Shaping a nanobody against a Eubacterium phosphoesterase

The starting design is a nanobody that lies against a largely helical patch and the neighboring loops of a Eubacterium phosphoesterase, whose sequence here may be just one domain. All structures and outcomes come from computation, and none was measured in an experiment.

Target: MKKVIIISDSHGNLDNVRKIVEKEKNYDMVIHLGDLIGQDDLLKEICKCEIKCVRGNCDLMSENPLFDVVEVEKNKIFITHGHCFGVNFGVEKLCYAAEEEGCKIAMYGHTHYPANSVYGGIIVVNPGSVSQPRQLNHKPTYGILTVDDSGKLDVRIQYV

Starting nanobody: DVQLQESGGGSVQAGGSLTLSCTASGLISTIYLTGWYRQAPGKERELIATIFSSGRTHYKDSVQGRFIITRDNTGDNTKSTVTLQMNRLKPEDTAVYYCNTVNTNQPGQTWGQGTRVTVSS

This is the structural model for those sequences.
């Protein structure tokens, strides 16, 4: 079984990431979906695992890619911050890109609203913001992806 | 940098055809996809057609079979043109049409100025 922590929009504050890694303890990878604001080295220090990052709209000097494909067991995952795919206008373009790259899962950030849905056969996930949530309850969130040995997946959104 | 210019809008009677063009200039080798959006008065901007650098296309159901998106892949690497052939136009197609690109090396989206299409009964 593989366990992946999904975080986004930390905006210069990784305090809640420290809480997440202490709480979850056993995980294989962390995906950060952007607006990391130059804290790449600190994130690596906190998580002590393989990390995949994409560049957010606030990451002006980042060398991270605008989008990427991550493979976990037999599952291809399209990851992006989402601003370049217009996720504020809907997830259609994001899902077309996931399909173009052969992915059944698309992950995005940018909106600071958690989401977990299906569009056109694509599982579409936003972990929300780990530090600056915008949904009504204002509780920071993150995502967990688990993939069993047969490649069966589960994705859920958690409060910090 | 990529700059976009839409053209080809105008007025046409229902049942007619128009061809819109989206000409990209600048660092066009970084274009991953080009999309056509439209915005009717009082409505939100909607994605209607997409073409990837690979040539793969996607269409919104309301335009599928009537609109055709294509890319000119001729050898001049300083400009790229994506066209939207709009056939069997309906009054409901009246909108401002925008093109937009997703690029591998630019933050955010690049938008054109828009071109108006009016379809009269």
């Amino acid at each position: 079984m593989k366990k992946v922590i999904i975080i986004s929009d930390s905006h210069g504050n990784l305090d809640n990431v420290r809480k997440i890694v202490e709480k979850e303890k056993n995980y294989d990878m962390v995906i950060h979906l952007g607006d990391l604001i130059g804290q790449d080295d600190l994130l690596k220090e906190i998580c002590k695992c393989e990390i995949k990052c994409v560049r957010g709209n606030c990451d002006l000097m980042s060398e991270n890619p605008l989008f990427d494909v991550v493979e976990v067991e037999k599952n291809k995952i399209f990851i992006t911050h989402g601003h370049c795919f217009g996720v504020n206008f809907g997830v259609e373009k994001l899902c077309y890109a996931a399909e173009e790259e052969g992915c059944k899962i698309a992950m995005y950030g940018h909106t600071h609203y958690p989401a977990n849905s299906v569009y056109g056969g694509i599982i579409v996930v936003n972990p929300g913001s780990v530090s600056q949530p915008r949904q009504l309850n204002h509780k920071p969130t993150y995502g967990i992806l688990t993939v069993d040995d047969s490649g069966k997946l589960d994705v859920r959104i958690q409060y910090v | 940098d990529v700059q976009l210019q839409e053209s080809g809008g105008g007025s046409v009677q229902a049942g007619g055809s128009l061809t819109l063009s989206c000409t990209a200039s600048g660092l066009i080798s970084t274009i991953y996809l080009t999309g056509w959006y439209r915005q009717a008065p009082g409505k939100e901007r909607e994605l209607i057609a997409t073409i990837f650098s690979s040539g793969r296309t996607h269409y919104k159901d309301s335009v599928q079979g009537r609109f055709i998106i294509t890319r000119d892949n001729t050898g001049d690497n300083t400009k790229s043109t994506v066209t939207l052939q709009m056939n069997r136009l309906k009054p409901e197609d009246t909108a401002v049409y925008y093109c937009n690109t997703v690029n591998t090396n630019q933050p955010g989206q690049t938008w054109g100025q828009g071109t108006r299409v009016t379809v009269s009964s």

Numbering is sequential along each chain and follows no antibody scheme. The nanobody's CDR1 touches the target's F67, F85, K93 and E101. CDR2 covers the target's Y96, A97 and E100, while CDR3 meets its F67, C84, F85 and K93. Framework residues join in at the target's K93 and Y96. Every edit is made to the nanobody, and each variant is compared with the current lead, the best design so far.

What happens with H58M, in CDR2? The predicted effect is negative. The histidine rests on the target's Y96, and methionine keeps that contact while also reaching E99. Elsewhere, the nanobody's Q109 loses its hydrogen bond to the target's K93. A flat ring may suit the tyrosine better than a flexible chain does.

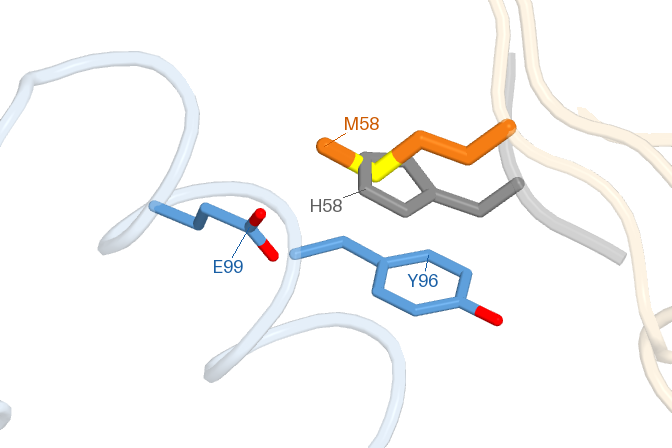
H58M beside the target's Y96 and E99, with the old side chain in gray, the new one in orange and target residues in blue. The close-ups each come from a single predicted structure, whose polar contacts are dashed; some don't hold up in repeat predictions, and the text doesn't count them.

How does S53R, also in CDR2, fare? It performs about the same in silico. Neither serine nor arginine makes a lasting contact with the target, so the added charge apparently finds no partner.

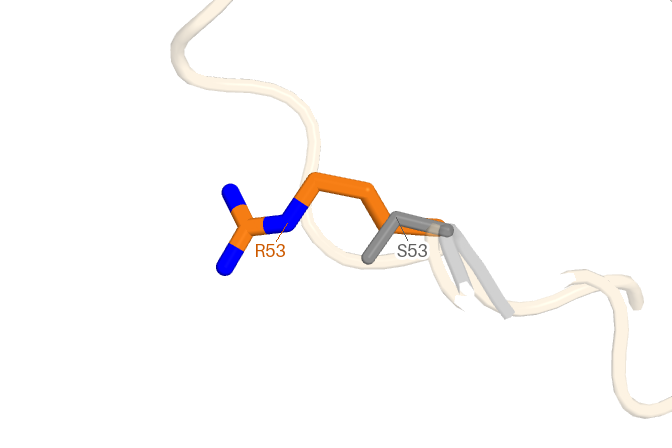
S53R, with no target residue near enough to be drawn.

Does N105L, in CDR3, make a difference? The computed effect is essentially neutral. Asparagine only grazes the target's L66, and leucine grazes L66 and R55, probably burying too little surface to matter. A new contact between the nanobody's Y32 and the target's A97 brings no evident benefit, and the starting design remains the current lead.

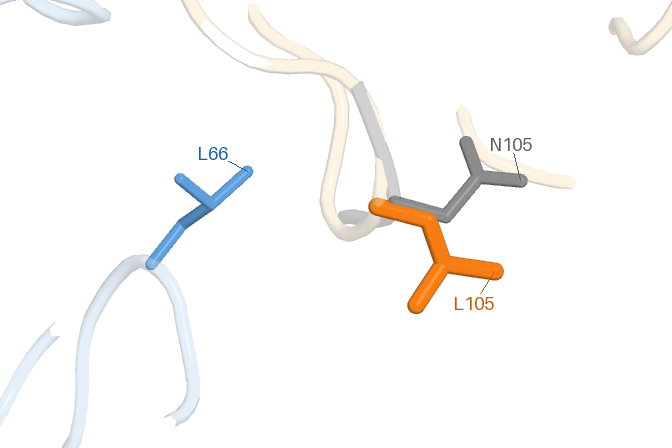
N105L beside the target's L66.

What about L33D, in CDR1? The variant is far less likely to bind, by the model. Leucine lies against the target's K93, whereas with aspartate the nanobody cannot be placed reliably. An acid might seem a natural partner for lysine, but much of a lysine side chain is hydrocarbon, and that is plausibly what the leucine covers.

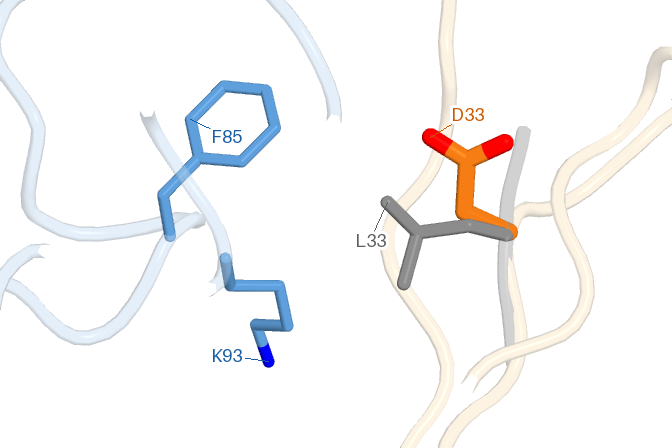
L33D, laid onto the earlier design's pose, with the target's F85 and K93.

Where does Q109D, in CDR3, take us? It is computed to be favorable and becomes the current lead. Glutamine touches the target's C84 and hydrogen-bonds to K93, while the shorter aspartate only brushes H83 and C84. Meanwhile the nanobody's T50 gains contact with the target's Y96, and its W111 with the target's F89. The benefit may come from how the rest of the nanobody settles.

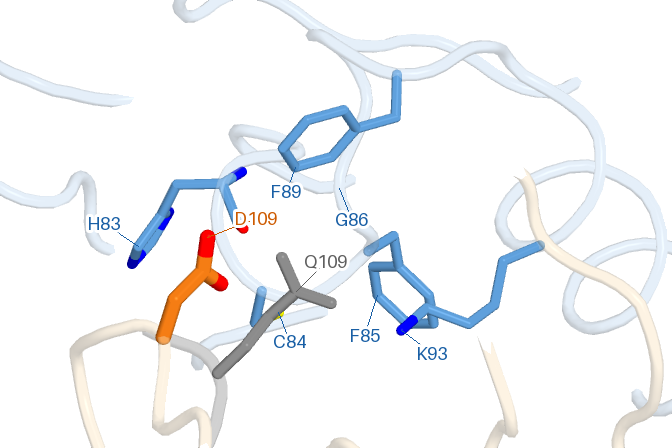
Q109D among the target's H83, C84, F85, G86, F89 and K93.

And if P107K is added in the same loop? The variant outperforms the current lead in silico and replaces it. Proline sits against the target's R55, whereas lysine hydrogen-bonds to the backbone of the target's L60. Its long reach and terminal amine suit an exposed backbone carbonyl, though removing proline may also let the loop relax.

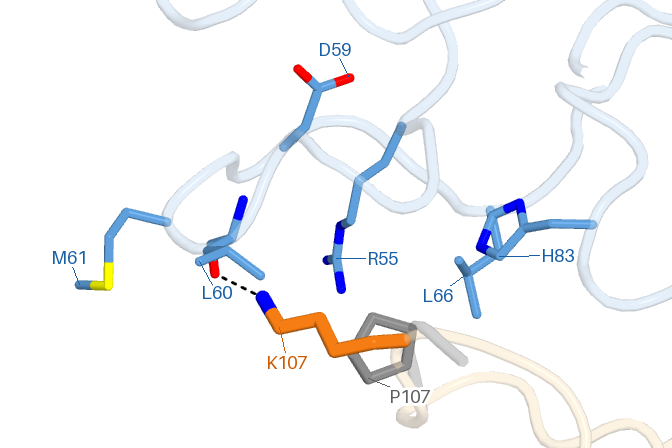
P107K with the target's R55, D59, L60, M61, L66 and H83.

What does N103A do, still in CDR3? The predicted effect is positive, so this edit joins Q109D and P107K in the current lead. Asparagine and alanine both scarcely reach the target's L66, so local contacts do not explain the gain. The framework's Y37 now leans on the target's K93, which suggests a small shift in fit.

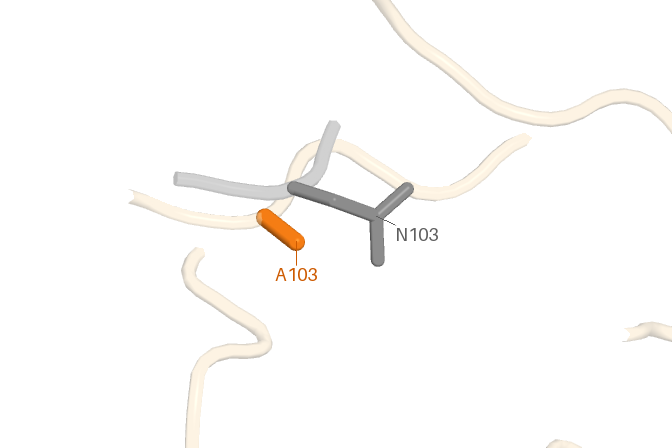
N103A, with no target residue close enough to appear.

How does the design respond to F52G, in CDR2? It is computed to be strongly unfavorable. Phenylalanine spans the target's Y96, A97 and E100, while glycine just skims E100. The nanobody's Y37 and R45 also lose their packing against the target's K93 and F89, respectively. New polar links form, from the nanobody's R56 and H58 to the target's E99 and from its Y32 to the backbone of the target's A97. They apparently cannot replace the lost packing.

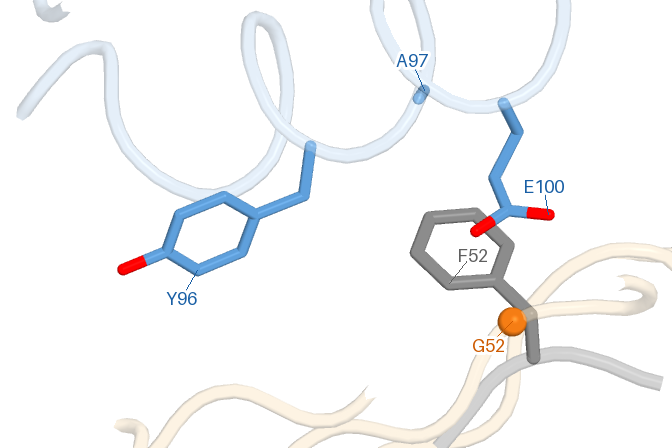
F52G facing the target's Y96, A97 and E100.

What does L33R bring to CDR1? The predicted effect is strongly negative. In the current lead, leucine touches both F85 and K93 of the target, but with arginine no dependable arrangement emerges. Since both charges fare badly here, the likelier issue is the loss of a compact, nonpolar side chain.

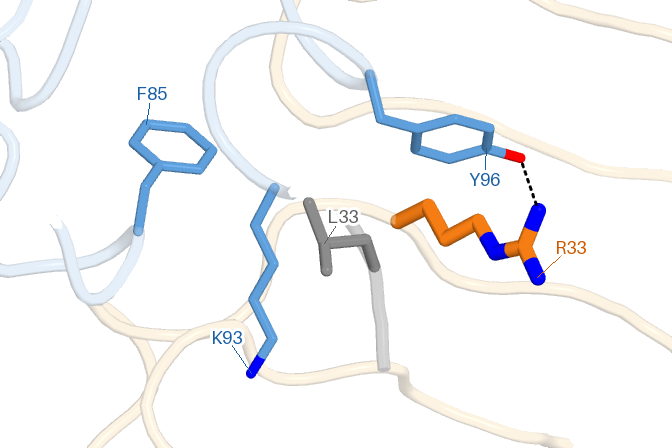
L33R near the target's F85, K93 and Y96.

What follows from D109P, in CDR3? The variant underperforms in silico. Aspartate by now rests on the target's C84, and proline contacts both H83 and C84. The nanobody's Q106 also picks up the target's R55, L66 and C84. However, its Y32 and L33 come away from the target's F85, and its Y37 no longer packs against the target's K93. The rigid proline may draw CDR3 in at the expense of more useful contacts.

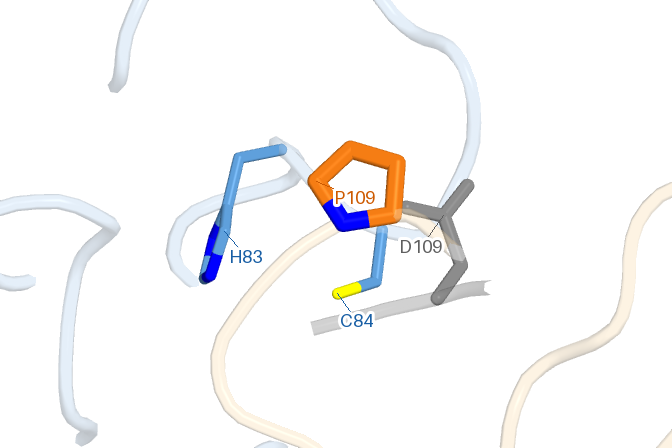
D109P beside the target's H83 and C84.

How does F52L play out in CDR2? By the model, this variant is less likely to bind. Of phenylalanine's three partners on the target, leucine keeps E100 and loses Y96 and A97. The nanobody's Y32 also trades the target's F85 for A97. Hydrophobicity alone seems insufficient without the reach of the ring.

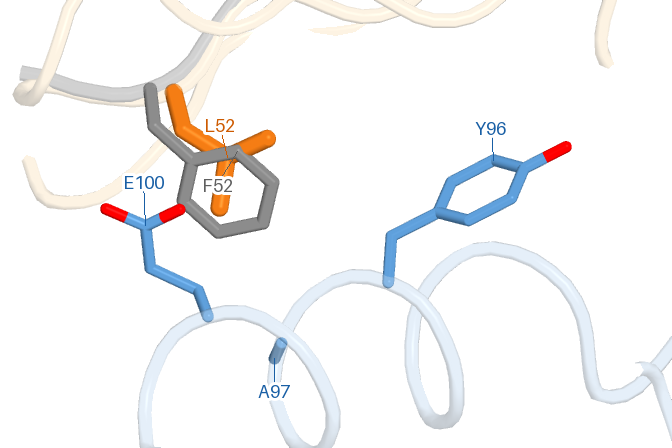
F52L with the target's Y96, A97 and E100.

What comes of Y32F, in CDR1? It is computed to be unfavorable. Tyrosine lies against the target's F67, F85 and E101 and hydrogen-bonds to E101. Phenylalanine keeps that packing and adds A97 and E100, but has no hydroxyl to offer the glutamate. The hydrogen bond appears to be worth more than the extra contacts.

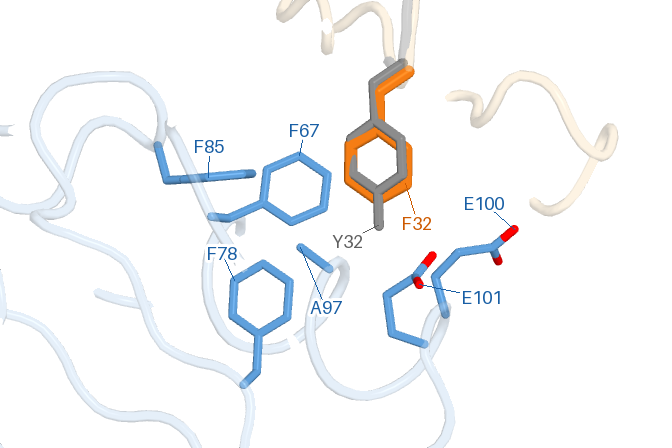
Y32F among the target's F67, F78, F85, A97, E100 and E101.

What if D109Q restores the original CDR3 glutamine? The predicted effect is negative. Both side chains touch the target's C84, but with glutamine the nanobody's L33 loses the target's F85, and its T50 loses the target's Y96. A new backbone hydrogen bond from the nanobody's Q106 to the target's R55 does not make up the difference. The T50 contact arrived with aspartate and leaves with this reversal, supporting an indirect effect on fit.

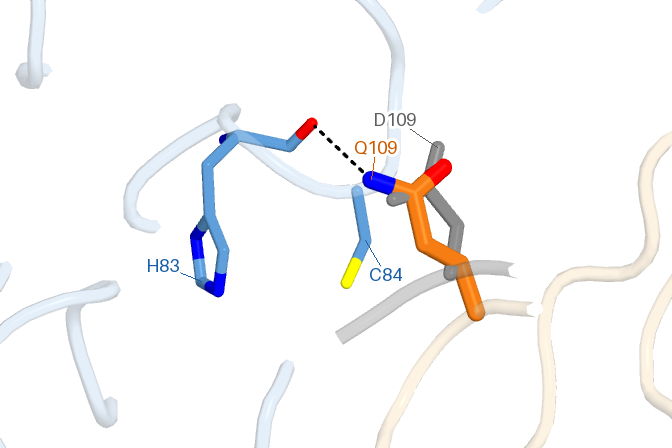
D109Q next to the target's H83 and C84.

How does F52V compare, back in CDR2? It underperforms by a wide margin in silico. Valine retains the target's E100 but gives up Y96 and A97. The nanobody's Y32 gains the target's A97 and its Q106 the target's R55, as also happens with leucine. Being shorter, valine presumably leaves more of the surface uncovered.

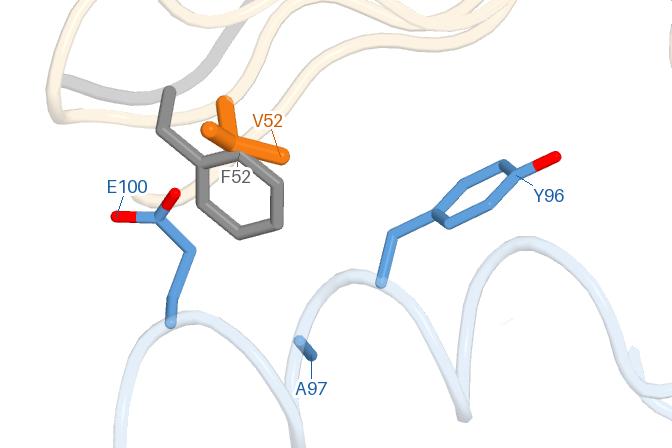
F52V opposite the target's Y96, A97 and E100.

And F52Y, at the same position? This variant is much less likely to bind, by the model. Where phenylalanine covers the target's Y96, A97 and E100, tyrosine yields no trustworthy placement of the nanobody. Its hydroxyl may be crowded or buried without a partner, though there are no contacts to confirm this.

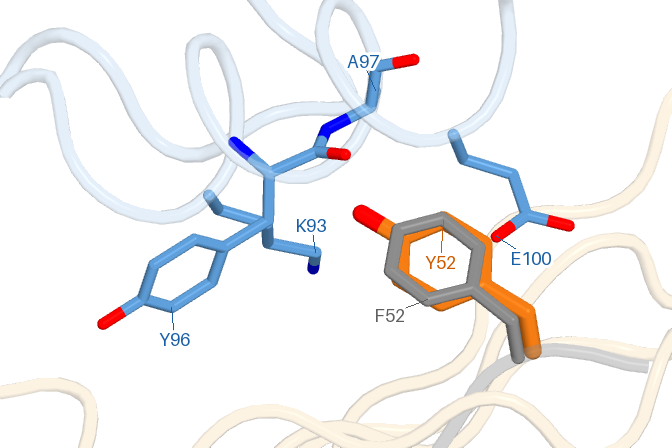
F52Y with the target's K93, Y96, A97 and E100.

What is the effect of Y32I, in CDR1? It is computed to be highly unfavorable. Isoleucine still touches the target's F67 and F85 but loses both the packing and the hydrogen bond with E101. The nanobody's L33 also slips off the target's F85, although its Q106 gains a backbone hydrogen bond to the target's R55. The larger penalty than with phenylalanine suggests that the ring matters as well as the hydroxyl.

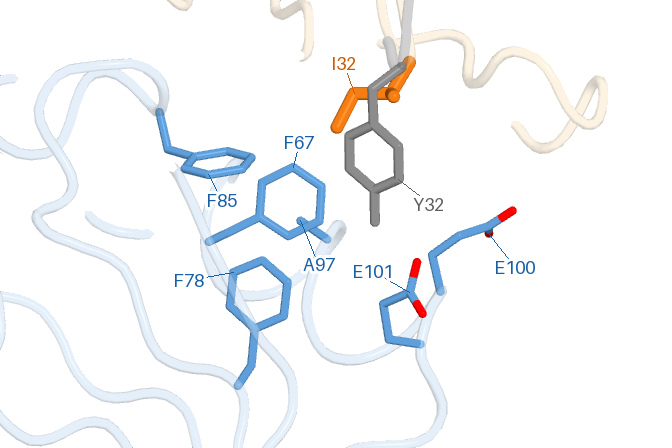
Y32I amid the target's F67, F78, F85, A97, E100 and E101.

The best design overall carries N103A/P107K/Q109D, all in CDR3. It far outperforms the starting design in silico, and its interface is predicted with confidence.

Final nanobody: DVQLQESGGGSVQAGGSLTLSCTASGLISTIYLTGWYRQAPGKERELIATIFSSGRTHYKDSVQGRFIITRDNTGDNTKSTVTLQMNRLKPEDTAVYYCNTVATNQKGDTWGQGTRVTVSS

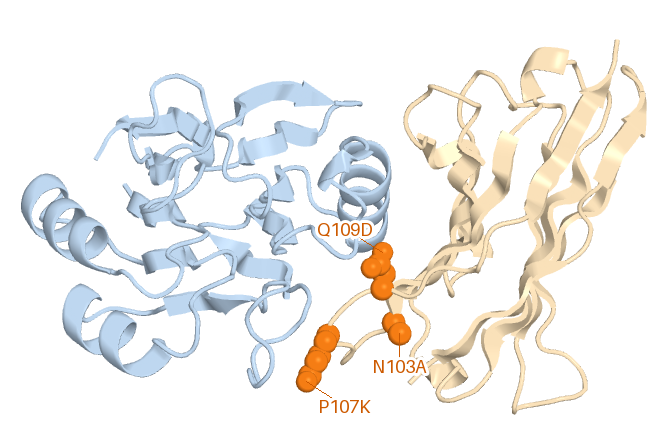
The whole final complex, with the target in pale blue, the nanobody in pale orange and the side chains that differ from the start as orange spheres.

So what does this target want from a binder? The predictions favor three anchors on the nanobody. Tyrosine at 32 meets the target's F67 and F85 and hydrogen-bonds to E101. Leucine at 33 gives nonpolar cover to the target's F85 and K93, and phenylalanine at 52 spans the target's Y96, A97 and E100. Histidine is preferred to methionine at 58. The modelled interface also has the nanobody's Y37 and N100 bonding to the target's K93, and its S54 and R56 to the target's E100, though no variant tests these.

In CDR3, the predictions favor a small alanine at 103, a lysine at 107 that reaches the target's backbone, and aspartate over glutamine or proline at 109. They are indifferent to the edits tried at 53 and 105. They weigh against a charge at 33, losing the hydroxyl or ring at 32, and either shrinking the phenylalanine at 52 or adding a hydroxyl to it.